Researcher: The target is the McjB C-terminal domain-containing protein from Longimicrobium, with the sequence MTSRPSPEAPGVLRSMLTLLAVRLHLKTRGFGRSVARARWMAERAPVAGFDPDLPERTAHRVAVAGAFFPGRAVCLEQSLSLYLLLRRRGVPAELRLGVTPSPFHAHAWVELHGEPVNEDAETVAKFLPMPVAPA

The starting design is an 88-residue minibinder: SSILDKLIAELDKRLSPEEKKKYDEAFLKSFYGGELSEEEREEAFRINKDYAEKLLAVAKEVNTEETKAIERFLEKLLAAFDAEEAAR

Modelled complex:
């Protein structure tokens, strides 16, 4: 019997490169195409077993990379990056979008099993979640 | 795809490539609030509101059990836009 090693959290460098790729795609293709591409890539990633601490460690690595990213990475860039990195590692993460109506701001975050990974629940509660289909 | 994605796709069929780019850019700007001038924020606000109105119209036209949740979301958002404008 053979077993595969559990996937590891990305290093800060891999997180930085992912943020760069995401920023460039947002800049050249815009919001809609970038989100659609991220979901397309995520849907093709197989679900796998993972260390229970992997989502939190990955979110931390992306946050550290984002803090040092030129101009600092905004929530959309960080959440797209985290979503892709977790999905590639077999974690069935979901990308969520929400808006606050006054003043109007958009926000993005990642959830796992309905719980936010890279945002606290109190902050998420301040946004009107954009509806998503089950599935 | 979600029902929201289907409604967006339906609206996209009715928009020129230039209009789609305009709406896409205005929504993307909503993630970068602190980087925008007052004029840029006001223009993005108007464009996002206009988009929400168009999407609500499509949702009402499609008129299914699934689209009712989208209608309620958009109606709440548009009411908040109107309240924001009235407070100025």

Where does it sit?

Modeller: Its second helix lies against the target's F31, C75, L76 and the strand around A106. Its third and fourth helices meet the target's P101–F104 loop, and the fourth also reaches L128–P131. All structures and binding outcomes here are computed predictions, not experimental findings.

Researcher: What does S30→P/F31→L do to the binder?

Modeller: S30 touches the target's F104 and makes a backbone hydrogen bond with A106. The binder's F31 nestles among target residues F31, C75, L76 and A106–A108. The variant ranks far worse, with no reliable pose. Proline lacks a backbone NH and strains helices, while leucine fills less space than phenylalanine, so either could be responsible.

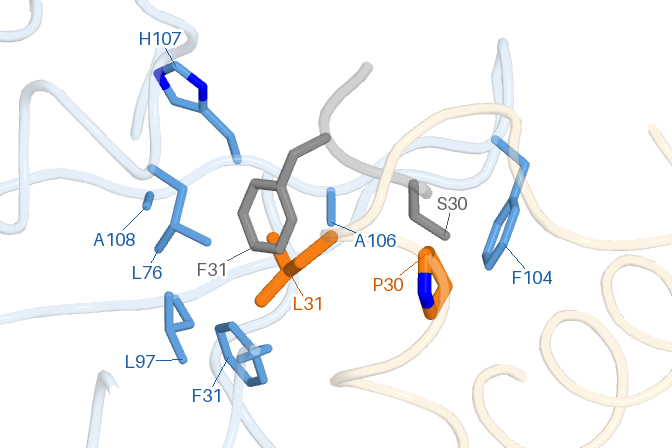
S30→P and F31→L near target F31, L76, F104 and A106, with old side chains gray, new ones orange and target residues blue. In every panel, a dashed line is a polar contact in that particular model; the discussion ignores those that don't recur across predictions.

Researcher: And I3→T/Y32→P?

Modeller: I3 grazes the target's A133, while Y32 rests on V74 and hydrogen-bonds to E77. This is a much poorer predicted binder. T3 has no stable contact, P32 meets the target's C75 instead, and the binder's D24 loses its hydrogen bonds to the target backbone. Proline may distort the end of the second helix.

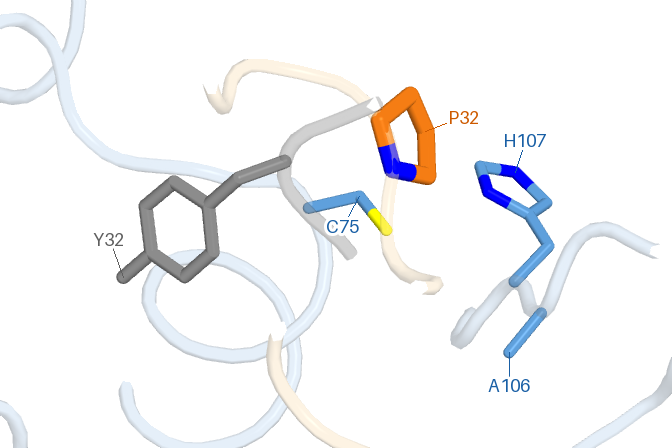
Y32→P near target C75, A106 and H107, with the old binder laid onto the new pose.

Researcher: How about S30→N/E84→W?

Modeller: S30 sits by the target's F104 and A106, and E84 only brushes S102 and P103. The pair ranks far worse and yields no dependable pose. Both side chains grow, so crowding is possible, but no contacts are available to show it.

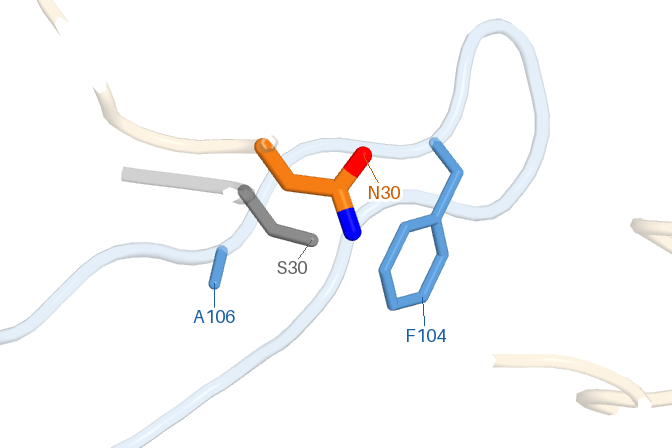
S30→N near target F104 and A106, with the variant laid onto the earlier design's pose.

Researcher: What happens with L4→W/N48→Y?

Modeller: L4 is barely within reach of the target's M130 and P131, and N48 touches F104. This variant ranks better and becomes the reference. W4 lies on the target's P131 and P134, and Y48 spans V99, F104, M130 and P131. The pose shifts, bringing the binder's I8 and F27 onto target V132, though Y32 loses its bond to E77. The two aromatics probably cover more of this nonpolar surface, but their shares can't be separated.

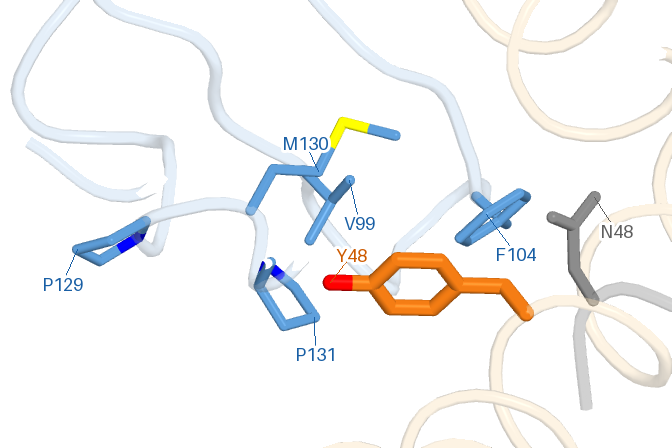
N48→Y among target V99, F104, M130 and P131.

Researcher: On that reference, what about S30→N/R41→H?

Modeller: S30 still meets the target's F104 and A106, and R41 lies along P103 and F104. The result ranks far worse. N30 keeps the backbone bond and adds the target's M130, while H41 retains only F104. The binder's F27 comes off M130 and its A44 off F104, so asparagine may disturb neighbouring packing, or histidine may lack arginine's reach.

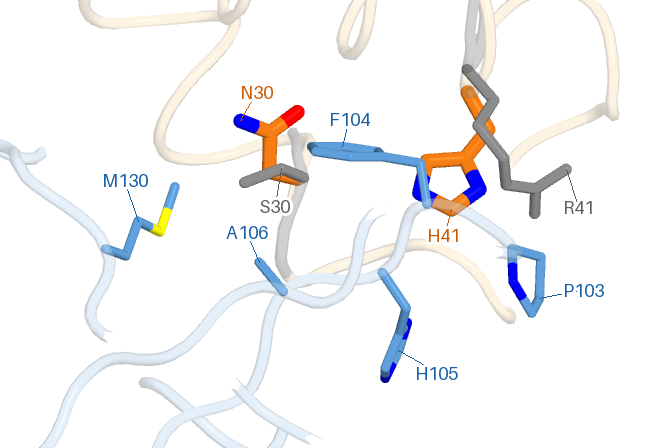
S30→N and R41→H near target P103, F104, A106 and M130.

Researcher: And F31→L/A44→R?

Modeller: The binder's F31 pocket now also includes target L97 and M130, and A44 touches F104. Predicted binding is much poorer, and no pose is trustworthy. Leucine at 31 is common to both this variant and an earlier one without a pose, which suggests an underfilled pocket. A long, charged arginine beside the target's F104 could also be at fault.

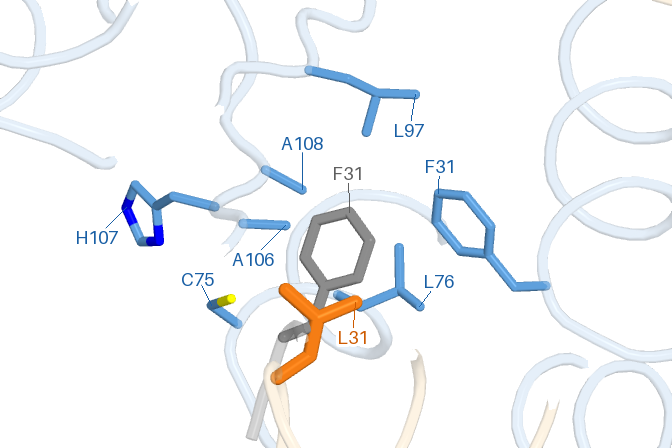
F31→L among target F31, C75, L76, L97 and A106–A108.

Researcher: What does S30→G/F73→E give?

Modeller: S30 has its contacts with target F104 and A106, and F73 lies on P129. The ranking is about the same, so the reference stands. G30 keeps the backbone bond to A106 without touching F104, and E73 only skims P129. Neither the serine side chain nor the ring at 73 seems essential.

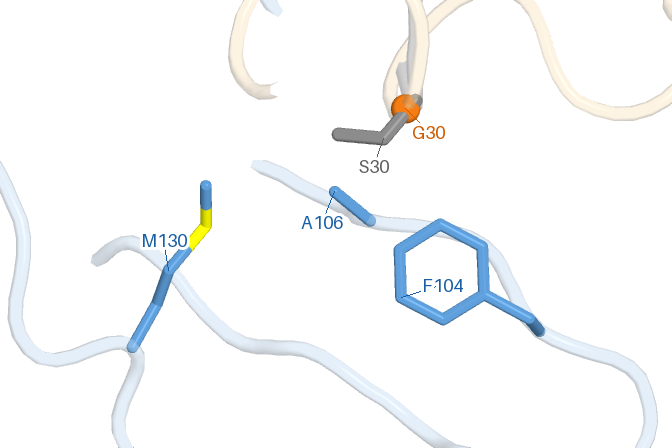
S30→G near target F104, A106 and M130.

Researcher: How does D24→V/L28→I fare?

Modeller: D24 lies against the target's G30 and F31 and hydrogen-bonds to the backbone of F31 and G32. L28 lightly touches target L26, F31 and L76. The variant ranks far worse, without a credible pose. Valine cannot make aspartate's side-chain hydrogen bonds, and both new residues branch at the beta carbon, which helices tend to disfavor.

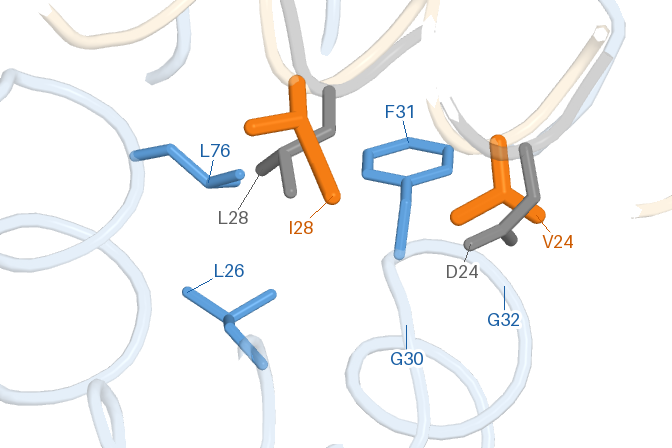
D24→V and L28→I near target L26, G30–G32 and L76, with the variant laid onto the earlier design's pose.

Researcher: What about A44→L/F73→E?

Modeller: A44 touches the target's F104, and F73 touches P129. This is a better predicted binder, and both mutations enter the reference. L44 sits on F104, which the binder's R41 stops packing against, and E73 hardly reaches P129. Leucine plausibly covers the target's ring more fully than alanine. The earlier tie involving F73→E points toward L44, though neither mutation appears alone.

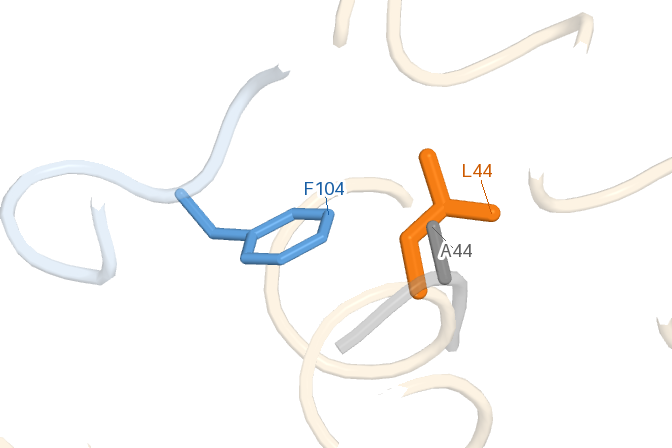
A44→L beside target F104.

Researcher: And F31→Y/Y32→S?

Modeller: The binder's F31 fills its pocket, and Y32 leans on the target's V74. The variant ranks about level with the reference and isn't kept. Y31 holds most of the pocket but loses target C75 and M130, and S32 just brushes V74. The backbone bond from S30 to target A106 also disappears. An aromatic ring at 31 seems to suffice, with the ring at 32 dispensable.

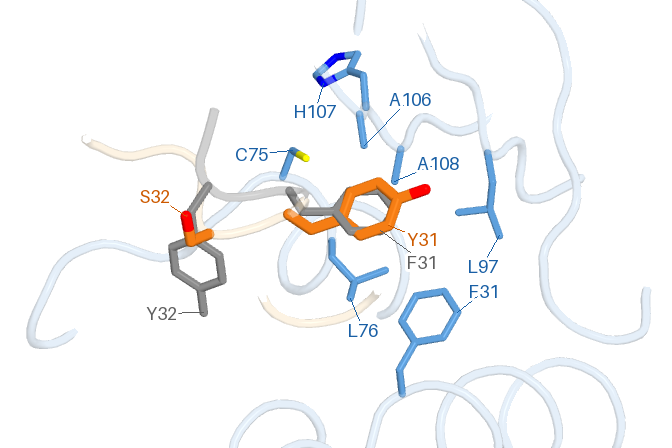
F31→Y and Y32→S, with target F31, C75, L76, L97 and A106–A108.

Researcher: What comes of L28→I/L74→R?

Modeller: Both leucines make only glancing contact, L28 with target L26, F31 and L76, and L74 with P131. The variant is a far poorer predicted binder, with no reliable pose. Such light contacts don't explain that. Isoleucine may upset the second helix, as both L28→I variants lack a pose, or arginine may disrupt the binder's own packing.

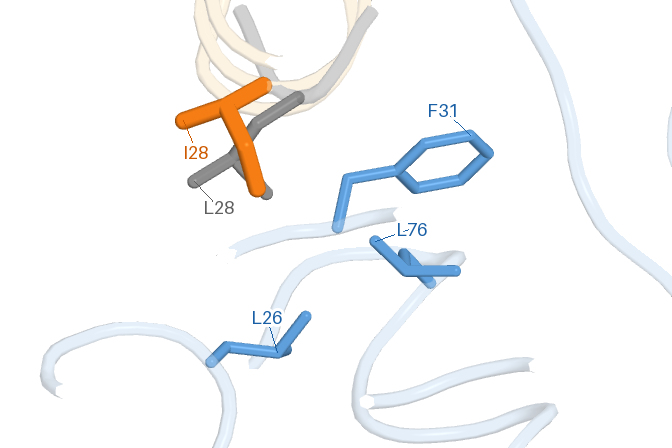
L28→I near target L26, F31 and L76.

Researcher: How about S30→Q/F81→Y?

Modeller: S30 makes its backbone bond with target A106, and F81 packs against V99, P101 and F104. This ranks far worse. Q30 presses on F104 and A106 without that bond, and Y81 has no lasting target contact. Position 30 may have little room, and a hydroxyl at 81 may suit the nonpolar patch poorly.

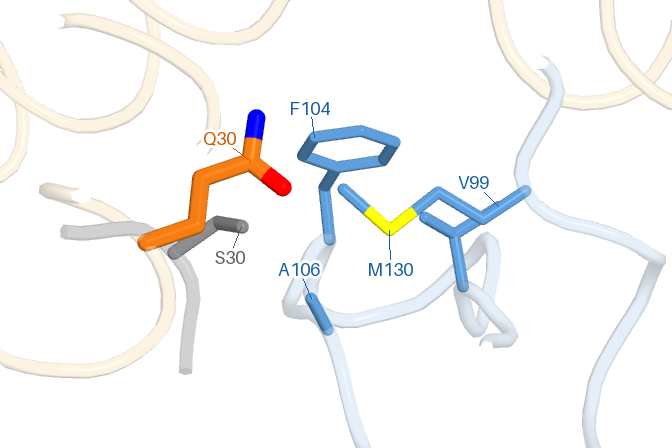
S30→Q near target V99, F104, A106 and M130.

Researcher: And E73→Y/E84→H?

Modeller: E73 skims the target's P129, while E84 lies against P101 and S102 and hydrogen-bonds to S102. The ranking is essentially unchanged, and the reference stays. Y73 rests on P129 and bonds to its backbone. H84 keeps both neighbours but bonds to the backbone of P101 instead. These positions appear tolerant, and an added hydrogen bond need not improve predicted binding.

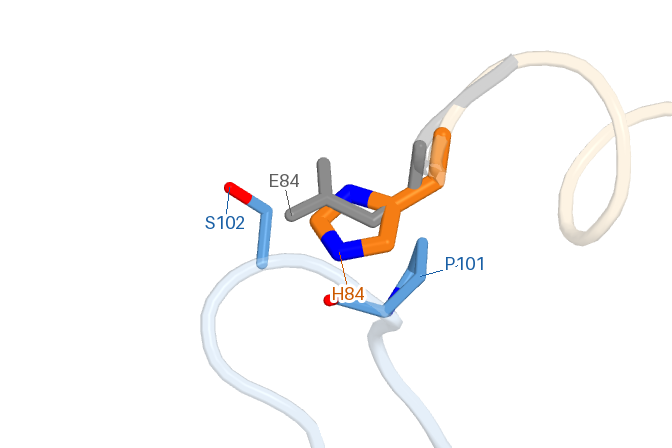
E84→H beside target P101 and S102.

Researcher: What does Y32→W/F81→N do?

Modeller: Y32 touches the target's V74, and F81 covers V99, P101 and F104. The variant ranks worse. W32 reaches both V74 and E77, but N81 has no stable contact, and the binder's E84 slips off target P101. Replacing a nonpolar ring with a short polar group is the likelier cost.

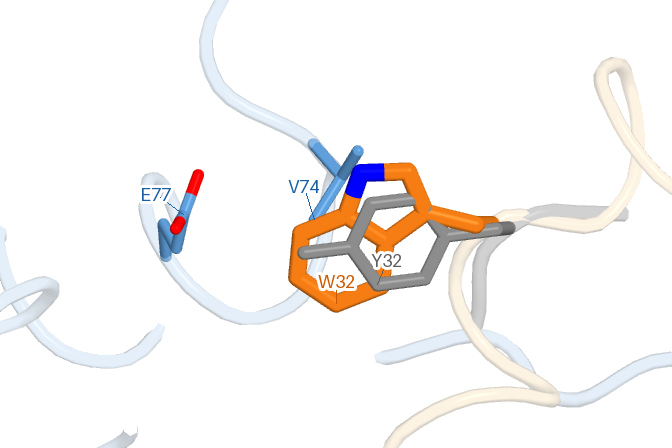
Y32→W beside target V74 and E77.

Researcher: What about Y48→K/L55→F?

Modeller: Y48 bridges the target's V99, F104 and M130, and L55 grazes P131. Here the design is a much poorer predicted binder. F55 settles on P131, but K48 keeps only F104. The binder's S30 and R41 also lose their hydrogen bonds to the target backbone. A flexible, charged lysine probably cannot replace a broad ring on this surface.

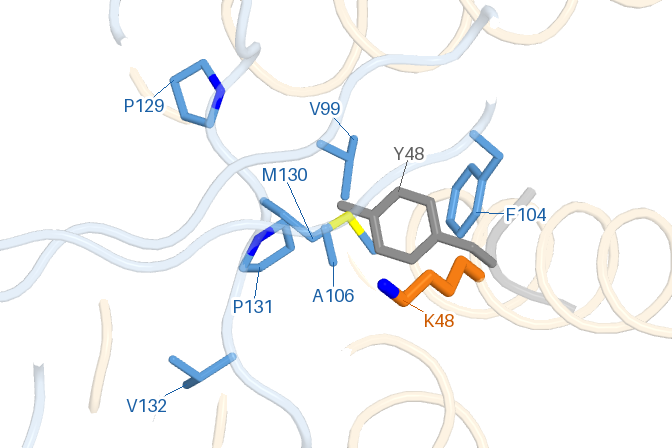
Y48→K among target V99, F104, A106 and P129–V132.

Researcher: And L77→M/F81→G?

Modeller: L77 lies on the target's L128 and P131, and F81 on V99, P101 and F104. This ranks worse than the reference. M77 holds only L128, and G81 makes no consistent contact. Tyrosine, asparagine and glycine at 81 all lose the patch, suggesting that phenylalanine fits it particularly well, although each comes with another mutation.

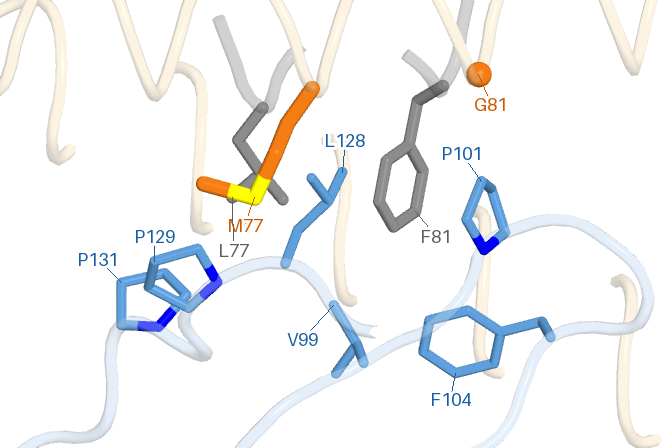
L77→M and F81→G near target V99, P101, F104, L128 and P131.

Researcher: How does F31→V/Y48→D fare?

Modeller: The binder's F31 occupies its pocket, and Y48 covers target V99, F104 and M130. The variant ranks far worse. V31 reaches only the target's L76 and A106, and D48 only F104. The binder's D5 also ends up near the target's like-charged E43. Losing both rings likely leaves too much nonpolar surface uncovered.

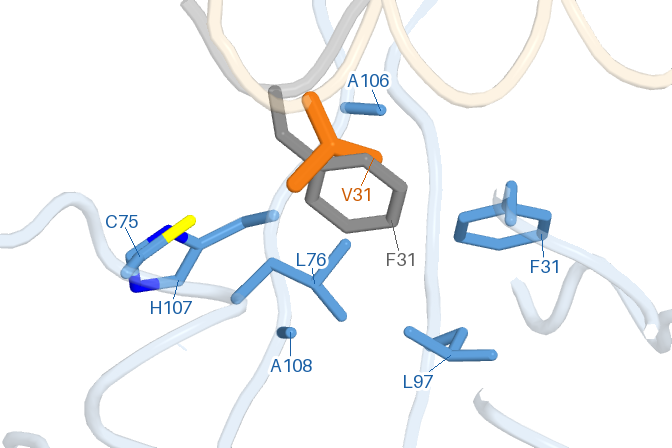
F31→V among target F31, C75, L76, L97 and A106–A108.

Researcher: And D5→E/F27→W?

Modeller: D5 brushes the target's P134, and F27 packs against target F31, M130 and V132. The two designs rank about equally, so the reference holds. E5 has no steady contact, and W27 meets the same residues as phenylalanine. There seems to be room for the larger ring, but no evident benefit.

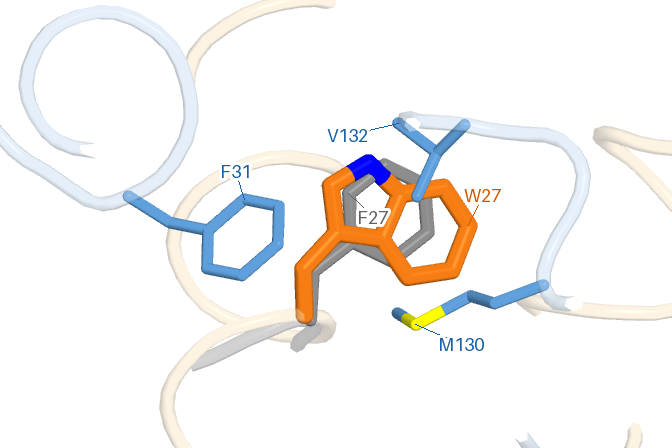
F27→W beside target F31, M130 and V132.

Researcher: Which design is best overall?

Modeller: The one carrying L4→W/A44→L/N48→Y/F73→E, which ranks far better than the start and has a confidently predicted interface. Its sequence is SSIWDKLIAELDKRLSPEEKKKYDEAFLKSFYGGELSEEEREELFRIYKDYAEKLLAVAKEVNTEETKAIERELEKLLAAFDAEEAAR

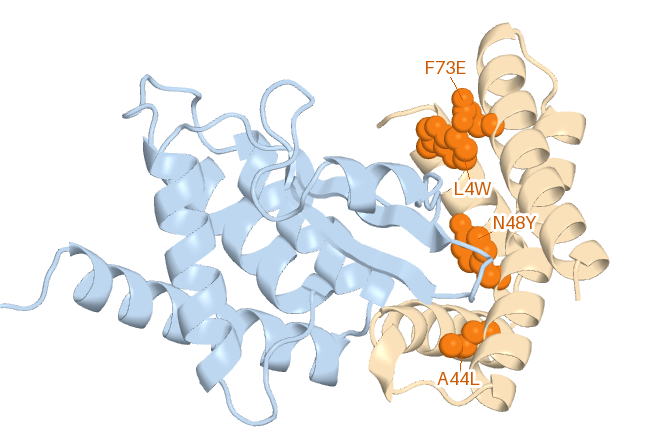
The whole final complex, with the target pale blue, the binder pale orange and side chains that differ from the start as orange spheres.

Researcher: What does this target want from a binder?

Modeller: The predictions favor broad nonpolar coverage, with the caution that every mutation comes paired. Binder position 31 needs an aromatic, phenylalanine or tyrosine, in the pocket by target L76, L97 and A106–A108. The binder's L44, Y48 and F81 surround the target's F104, while W4, I8, L77 and an aromatic at 27 cover much of the target's L128–P134 stretch.

For polar contacts, they favor keeping the binder's D24 against the backbone of target F31 and G32, its R41 by P103 and F104, and a small serine or glycine at 30 beside A106. Binder positions 73 and 84 allow some freedom.

They disfavor proline at binder positions 30 or 32, larger side chains at 30, isoleucine at 28, smaller aliphatic residues at 31, a charge at 48, and giving up the phenylalanine at 81.